The target is a toxin from Paraglaciecola, or possibly one domain of it. The site in question is mostly helical, with a short stretch of strand, and it offers both charged and hydrophobic side chains.

Target sequence: MNVKLSKLAKEDLIDIWLYGENNLGAMSADRYLDSLDVFLRYLIHFPEKFPLRQEFQPSVRLAPFKSHLVVYIHTEKYIQIVRVLHQSMDMPNQI

The binder is a nanobody (VHH), starting from this sequence: EVQLVESGGGVVQPGGSLRLSCVASRIDVSETRTAWYRQTPGNQRDWLATIFAIGFQLYADSVKGRFTVSRDNAKNTVYLQMNSLRPEDTALYYCRDDTYEYWGQGTLVTVSS

Residues are numbered sequentially along each chain, not by an antibody scheme. Every structure and binding outcome here is computed, not measured. Each candidate is made from the best design so far, the incumbent, and compared with it. Mutations are always in the binder.

## Candidate 1: Arg96His

Under Arg96His, predicted binding is about the same. Arg96, in CDR3, forms a salt bridge with the target's Asp30, while histidine makes no steady contact. The binder's Glu101 picks up packing against the target's Met27. The bridge seems dispensable here, perhaps because the binder's Arg33 also pairs with Asp30. The starting design remains the incumbent.

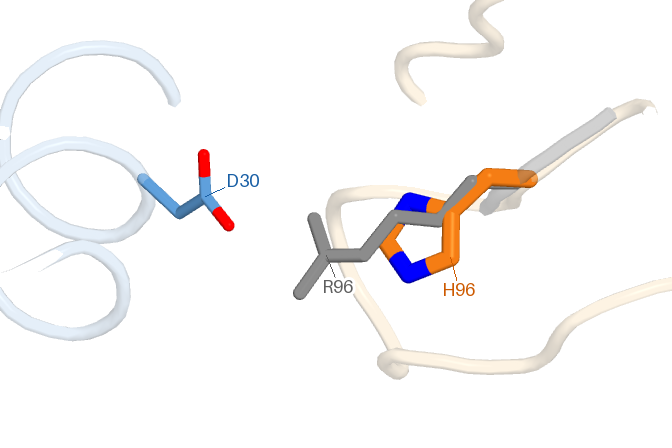
Arg96His near the target's Asp30, with the old side chain in gray, the new one in orange and target residues in blue. Only one of the repeated predictions is pictured each time, with dashes for its possible hydrogen bonds; the discussion ignores those that don't recur across predictions.

## Candidate 2: Tyr59Phe

Compared with the incumbent, Tyr59Phe computes as worse for binding. With or without its hydroxyl, this CDR2 ring only grazes the target's Ile14. Over in CDR3, Asp98 loses its backbone hydrogen bond to the target's Arg31, but the local contacts don't explain why. Tyr59 stays.

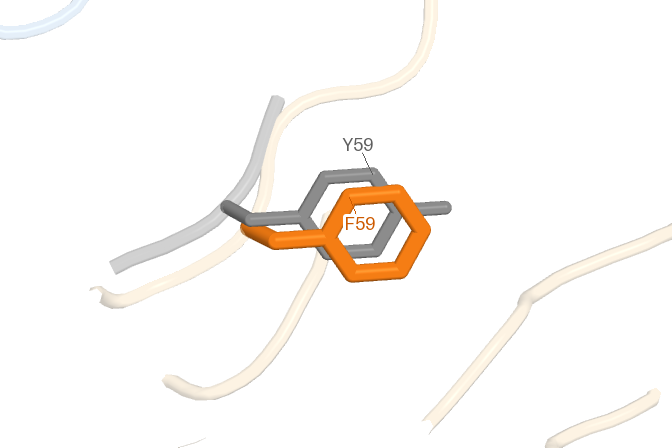
Tyr59Phe, with no target residue close enough to draw.

## Candidate 3: Thr99Tyr

With Thr99Tyr, the binder is expected to fall far short of the incumbent. Thr99, in CDR3, makes a backbone hydrogen bond to the target's Arg31, and both hydrogen-bonds to and packs against its Asp34. The tyrosine variant has no reliable bound model. A long aromatic side chain probably cannot fit where the compact threonine does, so Thr99 is kept.

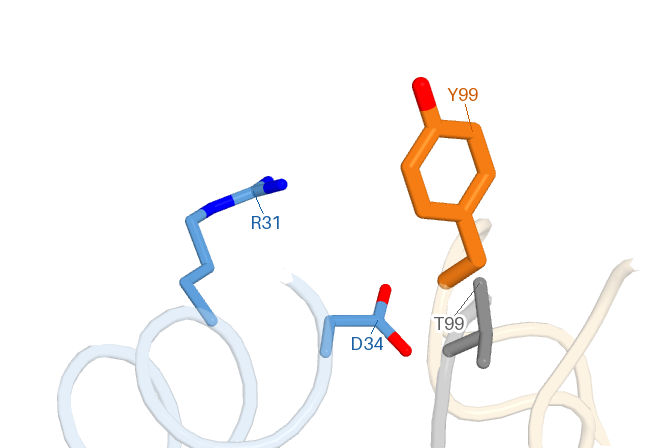
Thr99Tyr beside the target's Arg31 and Asp34.

## Candidate 4: Asp98Asn

Under Asp98Asn, predicted binding is far worse. Asp98 makes a backbone hydrogen bond to the target's Arg31 and sits close to the like-charged Asp30. Removing that repulsion sounds helpful, yet no convincing complex emerges. The contacts don't account for this, though the carboxylate may help shape CDR3. Asp98 stays.

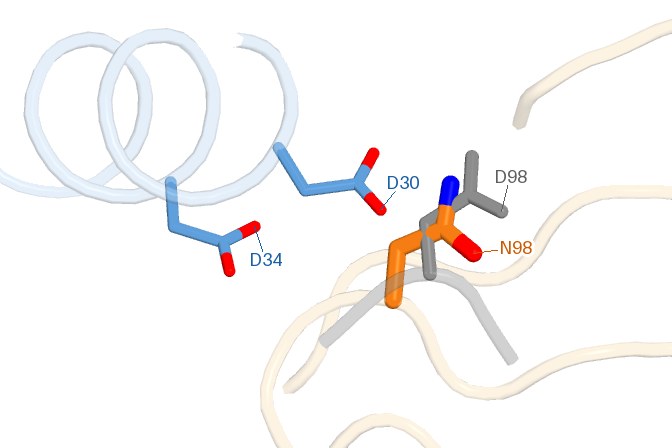
Asp98Asn near the target's Asp30 and Asp34.

## Candidate 5: Phe56Val

Against the incumbent, Phe56Val computes as a gain for binding. In CDR2, Phe56 lies against the target's Val3, Leu5 and Leu40, whereas valine reaches only Leu5. Since less contact does better, this hydrophobic patch may suit a branched aliphatic side chain more than a bulky ring. This becomes the incumbent.

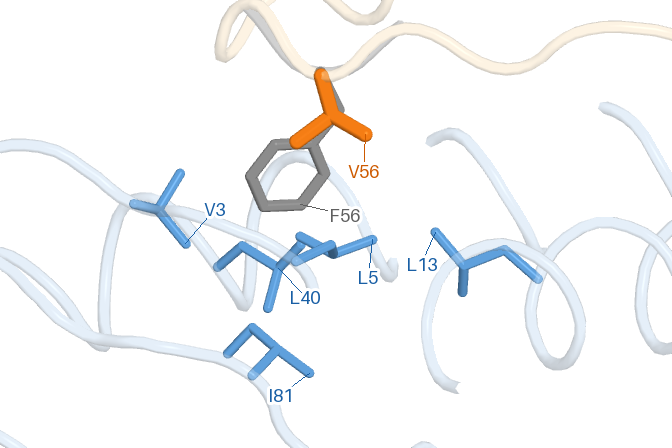
Phe56Val among the target's Val3, Leu5, Leu13, Leu40 and Ile81.

## Candidate 6: Arg96Tyr and Thr99Lys

With Arg96Tyr and Thr99Lys together, the binder is predicted to trail the incumbent badly. The pair replaces the arginine that bridges to the target's Asp30 and the threonine that holds its Arg31 and Asp34, and no dependable pose is found. Lysine could in principle pair with Asp34, but may be too long for the spot. The two effects can't be separated, and neither mutation is kept.

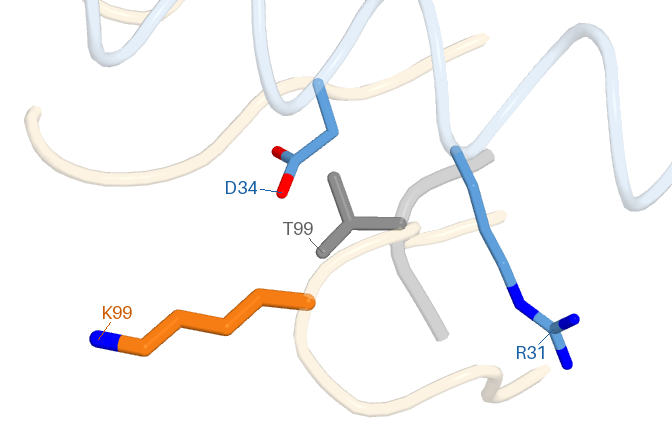
Thr99Lys beside the target's Arg31 and Asp34.

## Candidate 7: Ala53Pro

Under Ala53Pro, modelled binding is far worse. Ala53, in CDR2, hydrogen-bonds through its backbone to the target's Asp37. Proline has no amide hydrogen to donate and restricts the loop's shape, either of which could explain why the variant fails to dock convincingly. Ala53 stays.

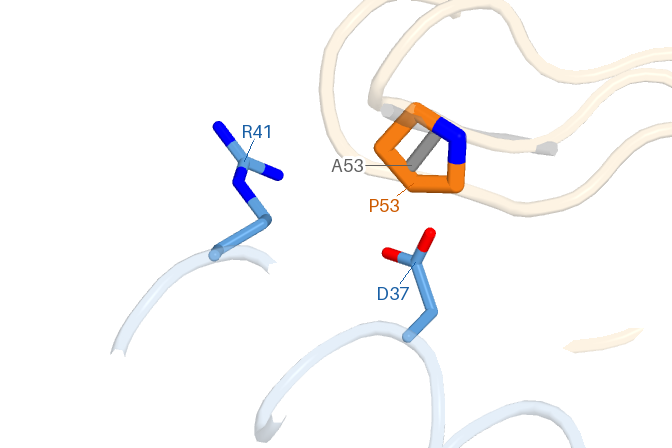
Ala53Pro near the target's Asp37 and Arg41.

## Candidate 8: Tyr100Asn

Next to the incumbent, Tyr100Asn computes as essentially flat for binding. Although this CDR3 position lies between the contacting Thr99 and Glu101, neither tyrosine nor asparagine steadily touches the target. That probably explains the tolerance. The incumbent is unchanged.

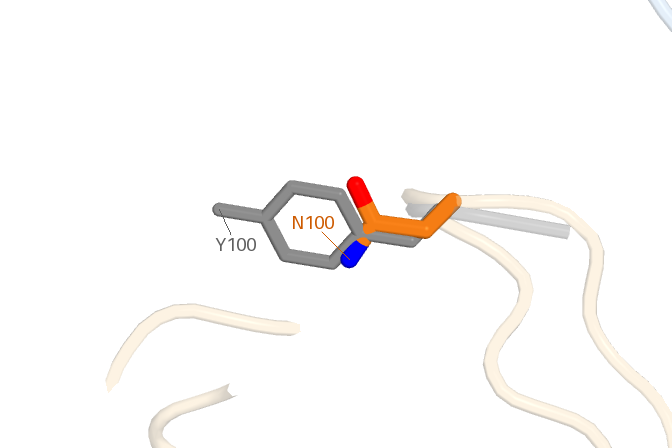
Tyr100Asn, with no target residue within drawing range.

## Candidate 9: Glu31Ile

With Glu31Ile, the binder is expected to track the incumbent closely. Glu31, in CDR1, forms a salt bridge with the target's Arg41, and isoleucine puts no lasting contact in its place. The bridge apparently adds little, as is common for charge pairs exposed to water. With nothing gained, Glu31 stays.

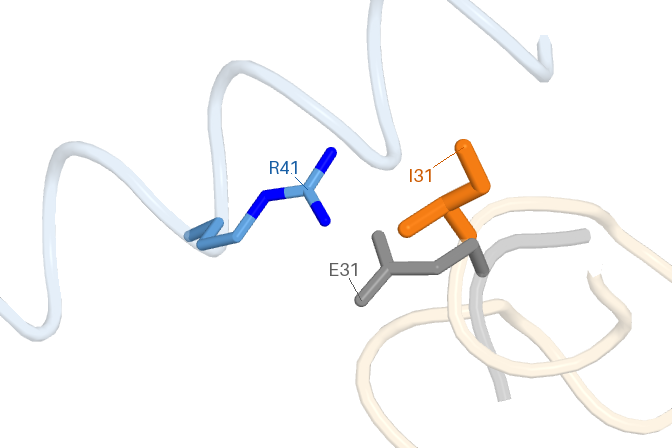
Glu31Ile near the target's Arg41.

## Candidate 10: Asp98Phe

Under Asp98Phe, predicted binding drops sharply. Phenylalanine packs against the target's Asp30 but lacks the backbone hydrogen bond to Arg31. Next door, the binder's Thr99 loses its hydrogen bond and packing with the target's Asp34, while Glu101 shifts toward the target's Met27. Together with the asparagine result, this suggests that aspartate keeps CDR3 properly arranged. It stays.

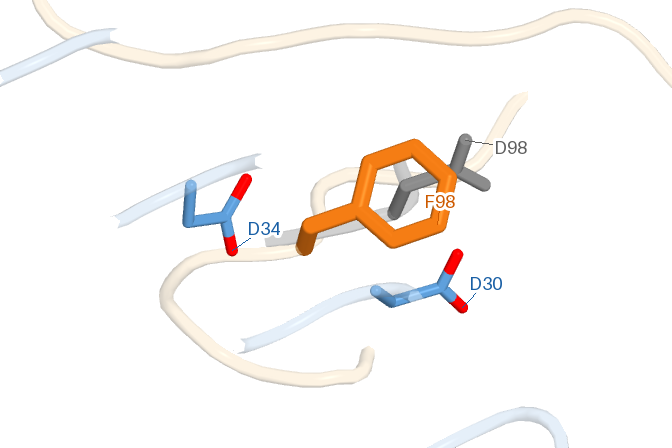
Asp98Phe near the target's Asp30 and Asp34.

## Candidate 11: Phe52Gly

Relative to the incumbent, Phe52Gly computes as a large loss for binding. The Phe52 ring, in CDR2, rests against the target's Asp37, and with glycine there is no credible bound pose. Removing the side chain probably leaves a gap and loosens the loop. The mutation is dropped.

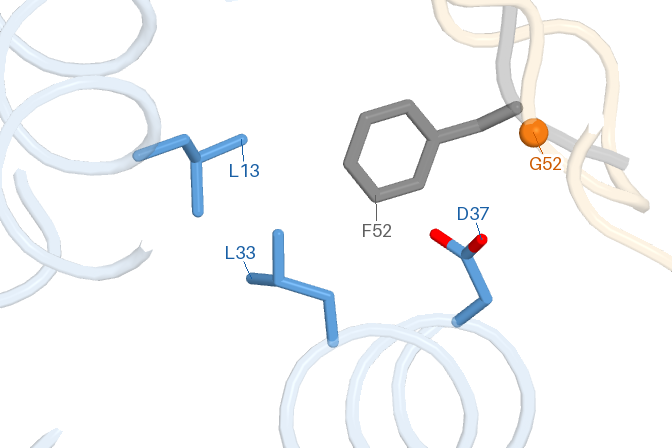
Phe52Gly facing the target's Leu13, Leu33 and Asp37.

## Candidate 12: Arg33Asp

With Arg33Asp, the binder is predicted to do far worse than the incumbent. Arg33, in CDR1, forms salt bridges with the target's Asp30 and Asp34, hydrogen-bonds to the Asp30 backbone and packs against Leu33. The aspartate variant yields no trustworthy complex, plausibly because it aims a short, negative side chain at an acidic surface. Arg33 stays.

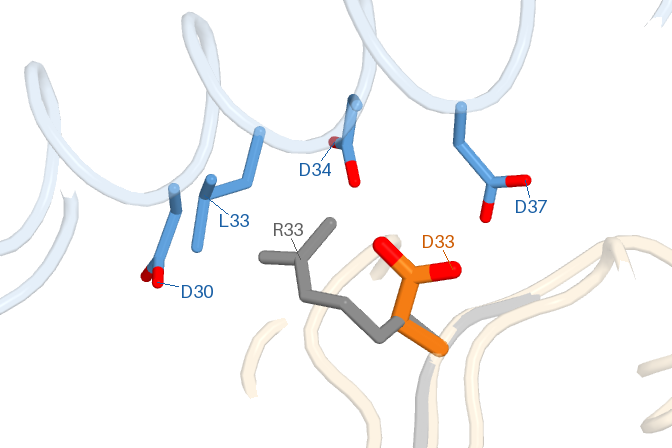
Arg33Asp laid onto the earlier design's pose, by the target's Asp30, Leu33, Asp34 and Asp37.

## Candidate 13: Phe52Ile and Glu101Gln

Under Phe52Ile plus Glu101Gln, predicted binding is far worse. The first removes the ring lying on the target's Asp37. The second neutralizes a CDR3 glutamate that packs against the like-charged Asp30 of the target and forms a salt bridge with its Arg31. No reliable pose results, and either loss could be responsible. Neither mutation is carried forward.

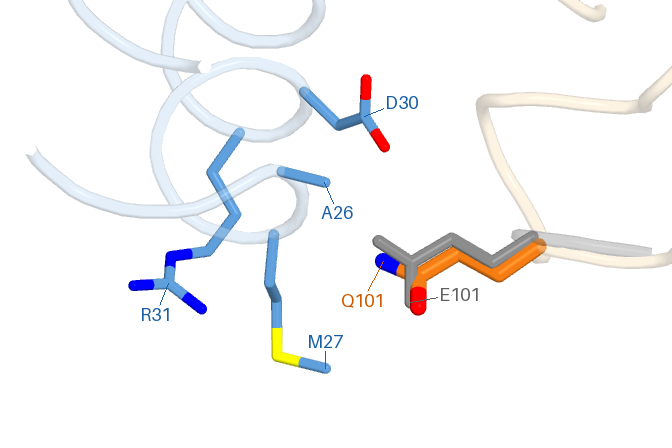
Glu101Gln near the target's Ala26, Met27, Asp30 and Arg31.

## Candidate 14: Ile54Val and Val56Ile

Against the incumbent, Ile54Val with Val56Ile computes as a large gain for binding. In CDR2, Val54 keeps the backbone hydrogen bond to the target's Asp37 and the packing against Val3, Leu40 and Arg41, but gives up Ile44 in this model. Ile56 reaches the target's Val3 as well as Leu5. Moving a little bulk from one position to the other may fit the hydrophobic patch better, though neither mutation can be credited alone. The pair becomes the incumbent.

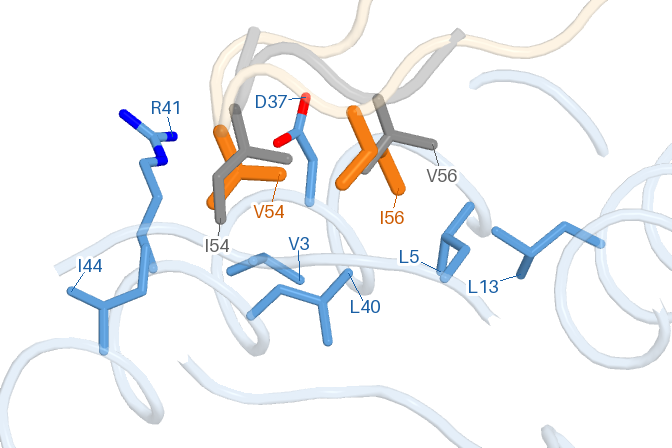
Ile54Val and Val56Ile among the target's Val3, Leu5, Leu13, Asp37, Leu40, Arg41 and Ile44.

## Candidate 15: Phe52Trp

With Phe52Trp, the binder is expected to outbind the incumbent. Phenylalanine packs only against the target's Asp37, whereas tryptophan also reaches Leu13, Leu33, Leu36 and Leu40. The binder's Arg33 gains packing against Asp37 too. The larger indole seems to fill a leucine-lined pocket that the smaller ring leaves partly empty. This is the new incumbent.

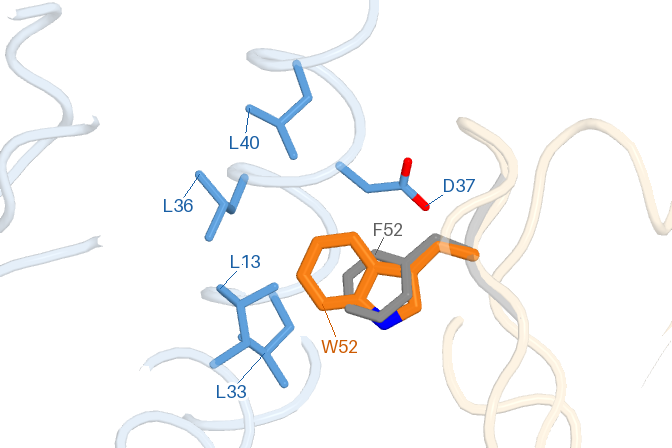
Phe52Trp among the target's Leu13, Leu33, Leu36, Asp37 and Leu40.

## Candidate 16: Trp52Asn

Under Trp52Asn, modelled binding is far worse. Tryptophan's packing against the target's leucines and Asp37 is gone, and the variant finds no convincing pose. A small polar amide is presumably a poor filler for a greasy pocket, in keeping with the glycine result. Trp52 stays.

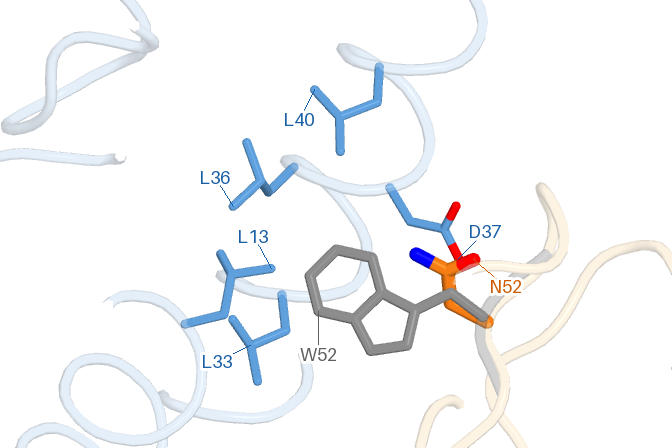
Trp52Asn laid onto the earlier design's pose, among the target's Leu13, Leu33, Leu36, Asp37 and Leu40.

## Candidate 17: Arg96Ile

Compared with the incumbent, Arg96Ile computes as strongly negative for binding. The salt bridge to the target's Asp30 goes, as it did harmlessly with histidine in the starting design. This time, though, the binder's Asp98 and Thr99 also lose their backbone hydrogen bonds to the target's Arg31, and Glu101 stops packing against Asp30. Ile56 gains contact with the target's Leu13, but that doesn't compensate. A branched hydrophobic residue here probably distorts CDR3, so Arg96 stays.

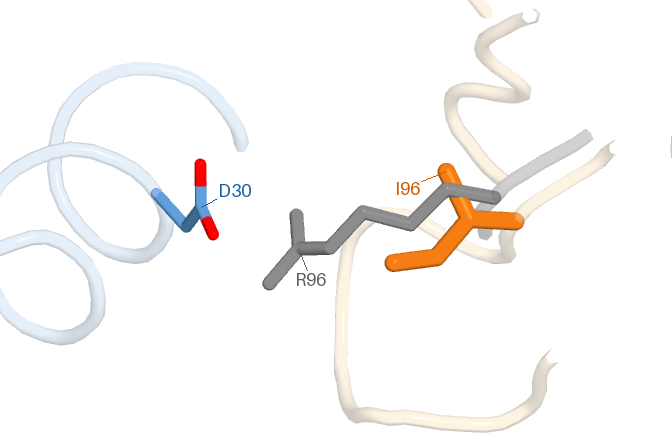
Arg96Ile near the target's Asp30.

## Candidate 18: Trp52Leu and Asp98His

With Trp52Leu and Asp98His, the binder is predicted to lag far behind the incumbent. Leu52 touches only the target's Leu33. His98 hydrogen-bonds to and packs against the target's Asp30, but both it and Thr99 lose their backbone hydrogen bonds to Arg31. Packing also shifts around the binder's Arg33, Val54 and Leu58. An underfilled pocket and a disturbed CDR3 could both contribute, and neither mutation is kept.

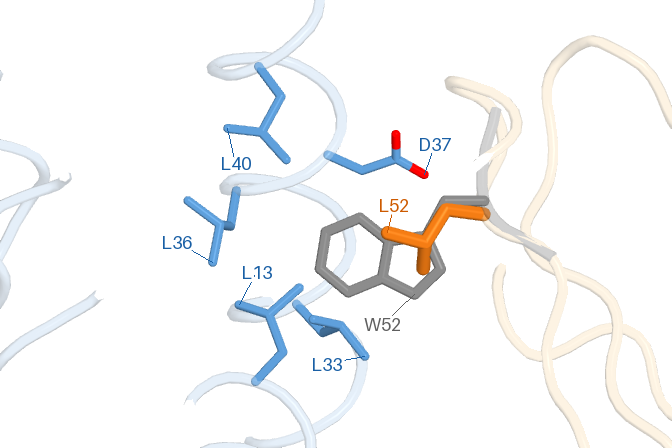
Trp52Leu among the target's Leu13, Leu33, Leu36, Asp37 and Leu40.

## Candidate 19: Leu58Gln

Under Leu58Gln, predicted binding is far worse. Leu58, in CDR2, packs against the target's Lys10, while glutamine only brushes Lys10, Leu13 and Ile14. The binder's framework Trp47 loses contact with the target's Ile14, and Arg33 no longer packs against Asp37. A polar side chain likely seats poorly on this largely nonpolar stretch. Leu58 stays.

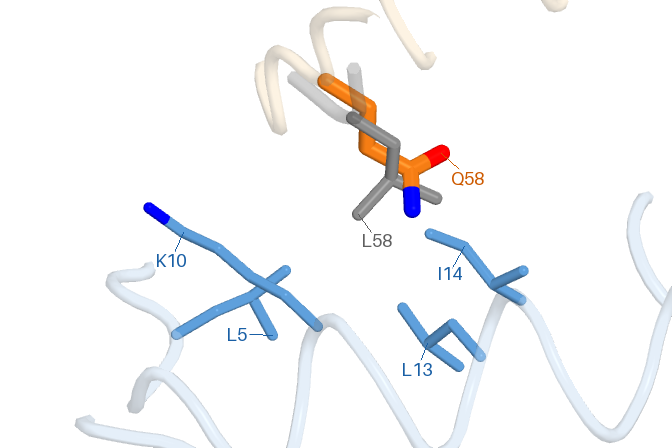
Leu58Gln near the target's Leu5, Lys10, Leu13 and Ile14.

## What this target wants

The best design is candidate 15, which differs from the start by Phe52Trp, Ile54Val and Phe56Ile. It is predicted to bind far better than the start, with a confidently modelled interface.

Final sequence: EVQLVESGGGVVQPGGSLRLSCVASRIDVSETRTAWYRQTPGNQRDWLATIWAVGIQLYADSVKGRFTVSRDNAKNTVYLQMNSLRPEDTALYYCRDDTYEYWGQGTLVTVSS

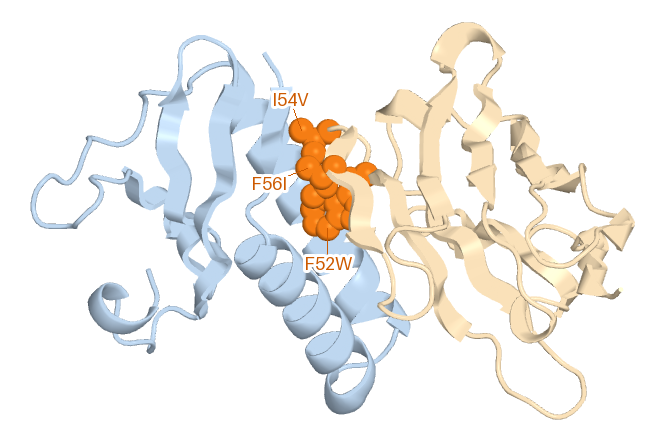
The final complex, with the target in pale blue, the binder in pale orange and side chains that differ from the start as orange spheres.

On the hydrophobic side of the site, the predictions favor a well-fitted CDR2. That means tryptophan at binder position 52 for the leucine pocket, valine at 54 paired with isoleucine at 56, and leucine at 58. The backbones of Ala53 and Val54 hold the target's Asp37, while the framework's Trp47 covers its Ile14 and Trp17.

On the charged side, they favor keeping the binder's Arg33 against the target's Asp30 and Asp34, and keeping Asp98 and the compact Thr99, whose backbones hold the target's Arg31. Binder position 96 accepts arginine or histidine, while positions 31 and 100 each tolerate the one replacement tried. Glu101 is never changed alone, so its importance remains open.

The predictions argue against small or polar residues at binder position 52, proline at 53, glutamine at 58, phenylalanine at 59, a negative charge at 33, isoleucine at 96 and a bulky ring at 99. They also argue against replacing Asp98 just because it sits near a like charge.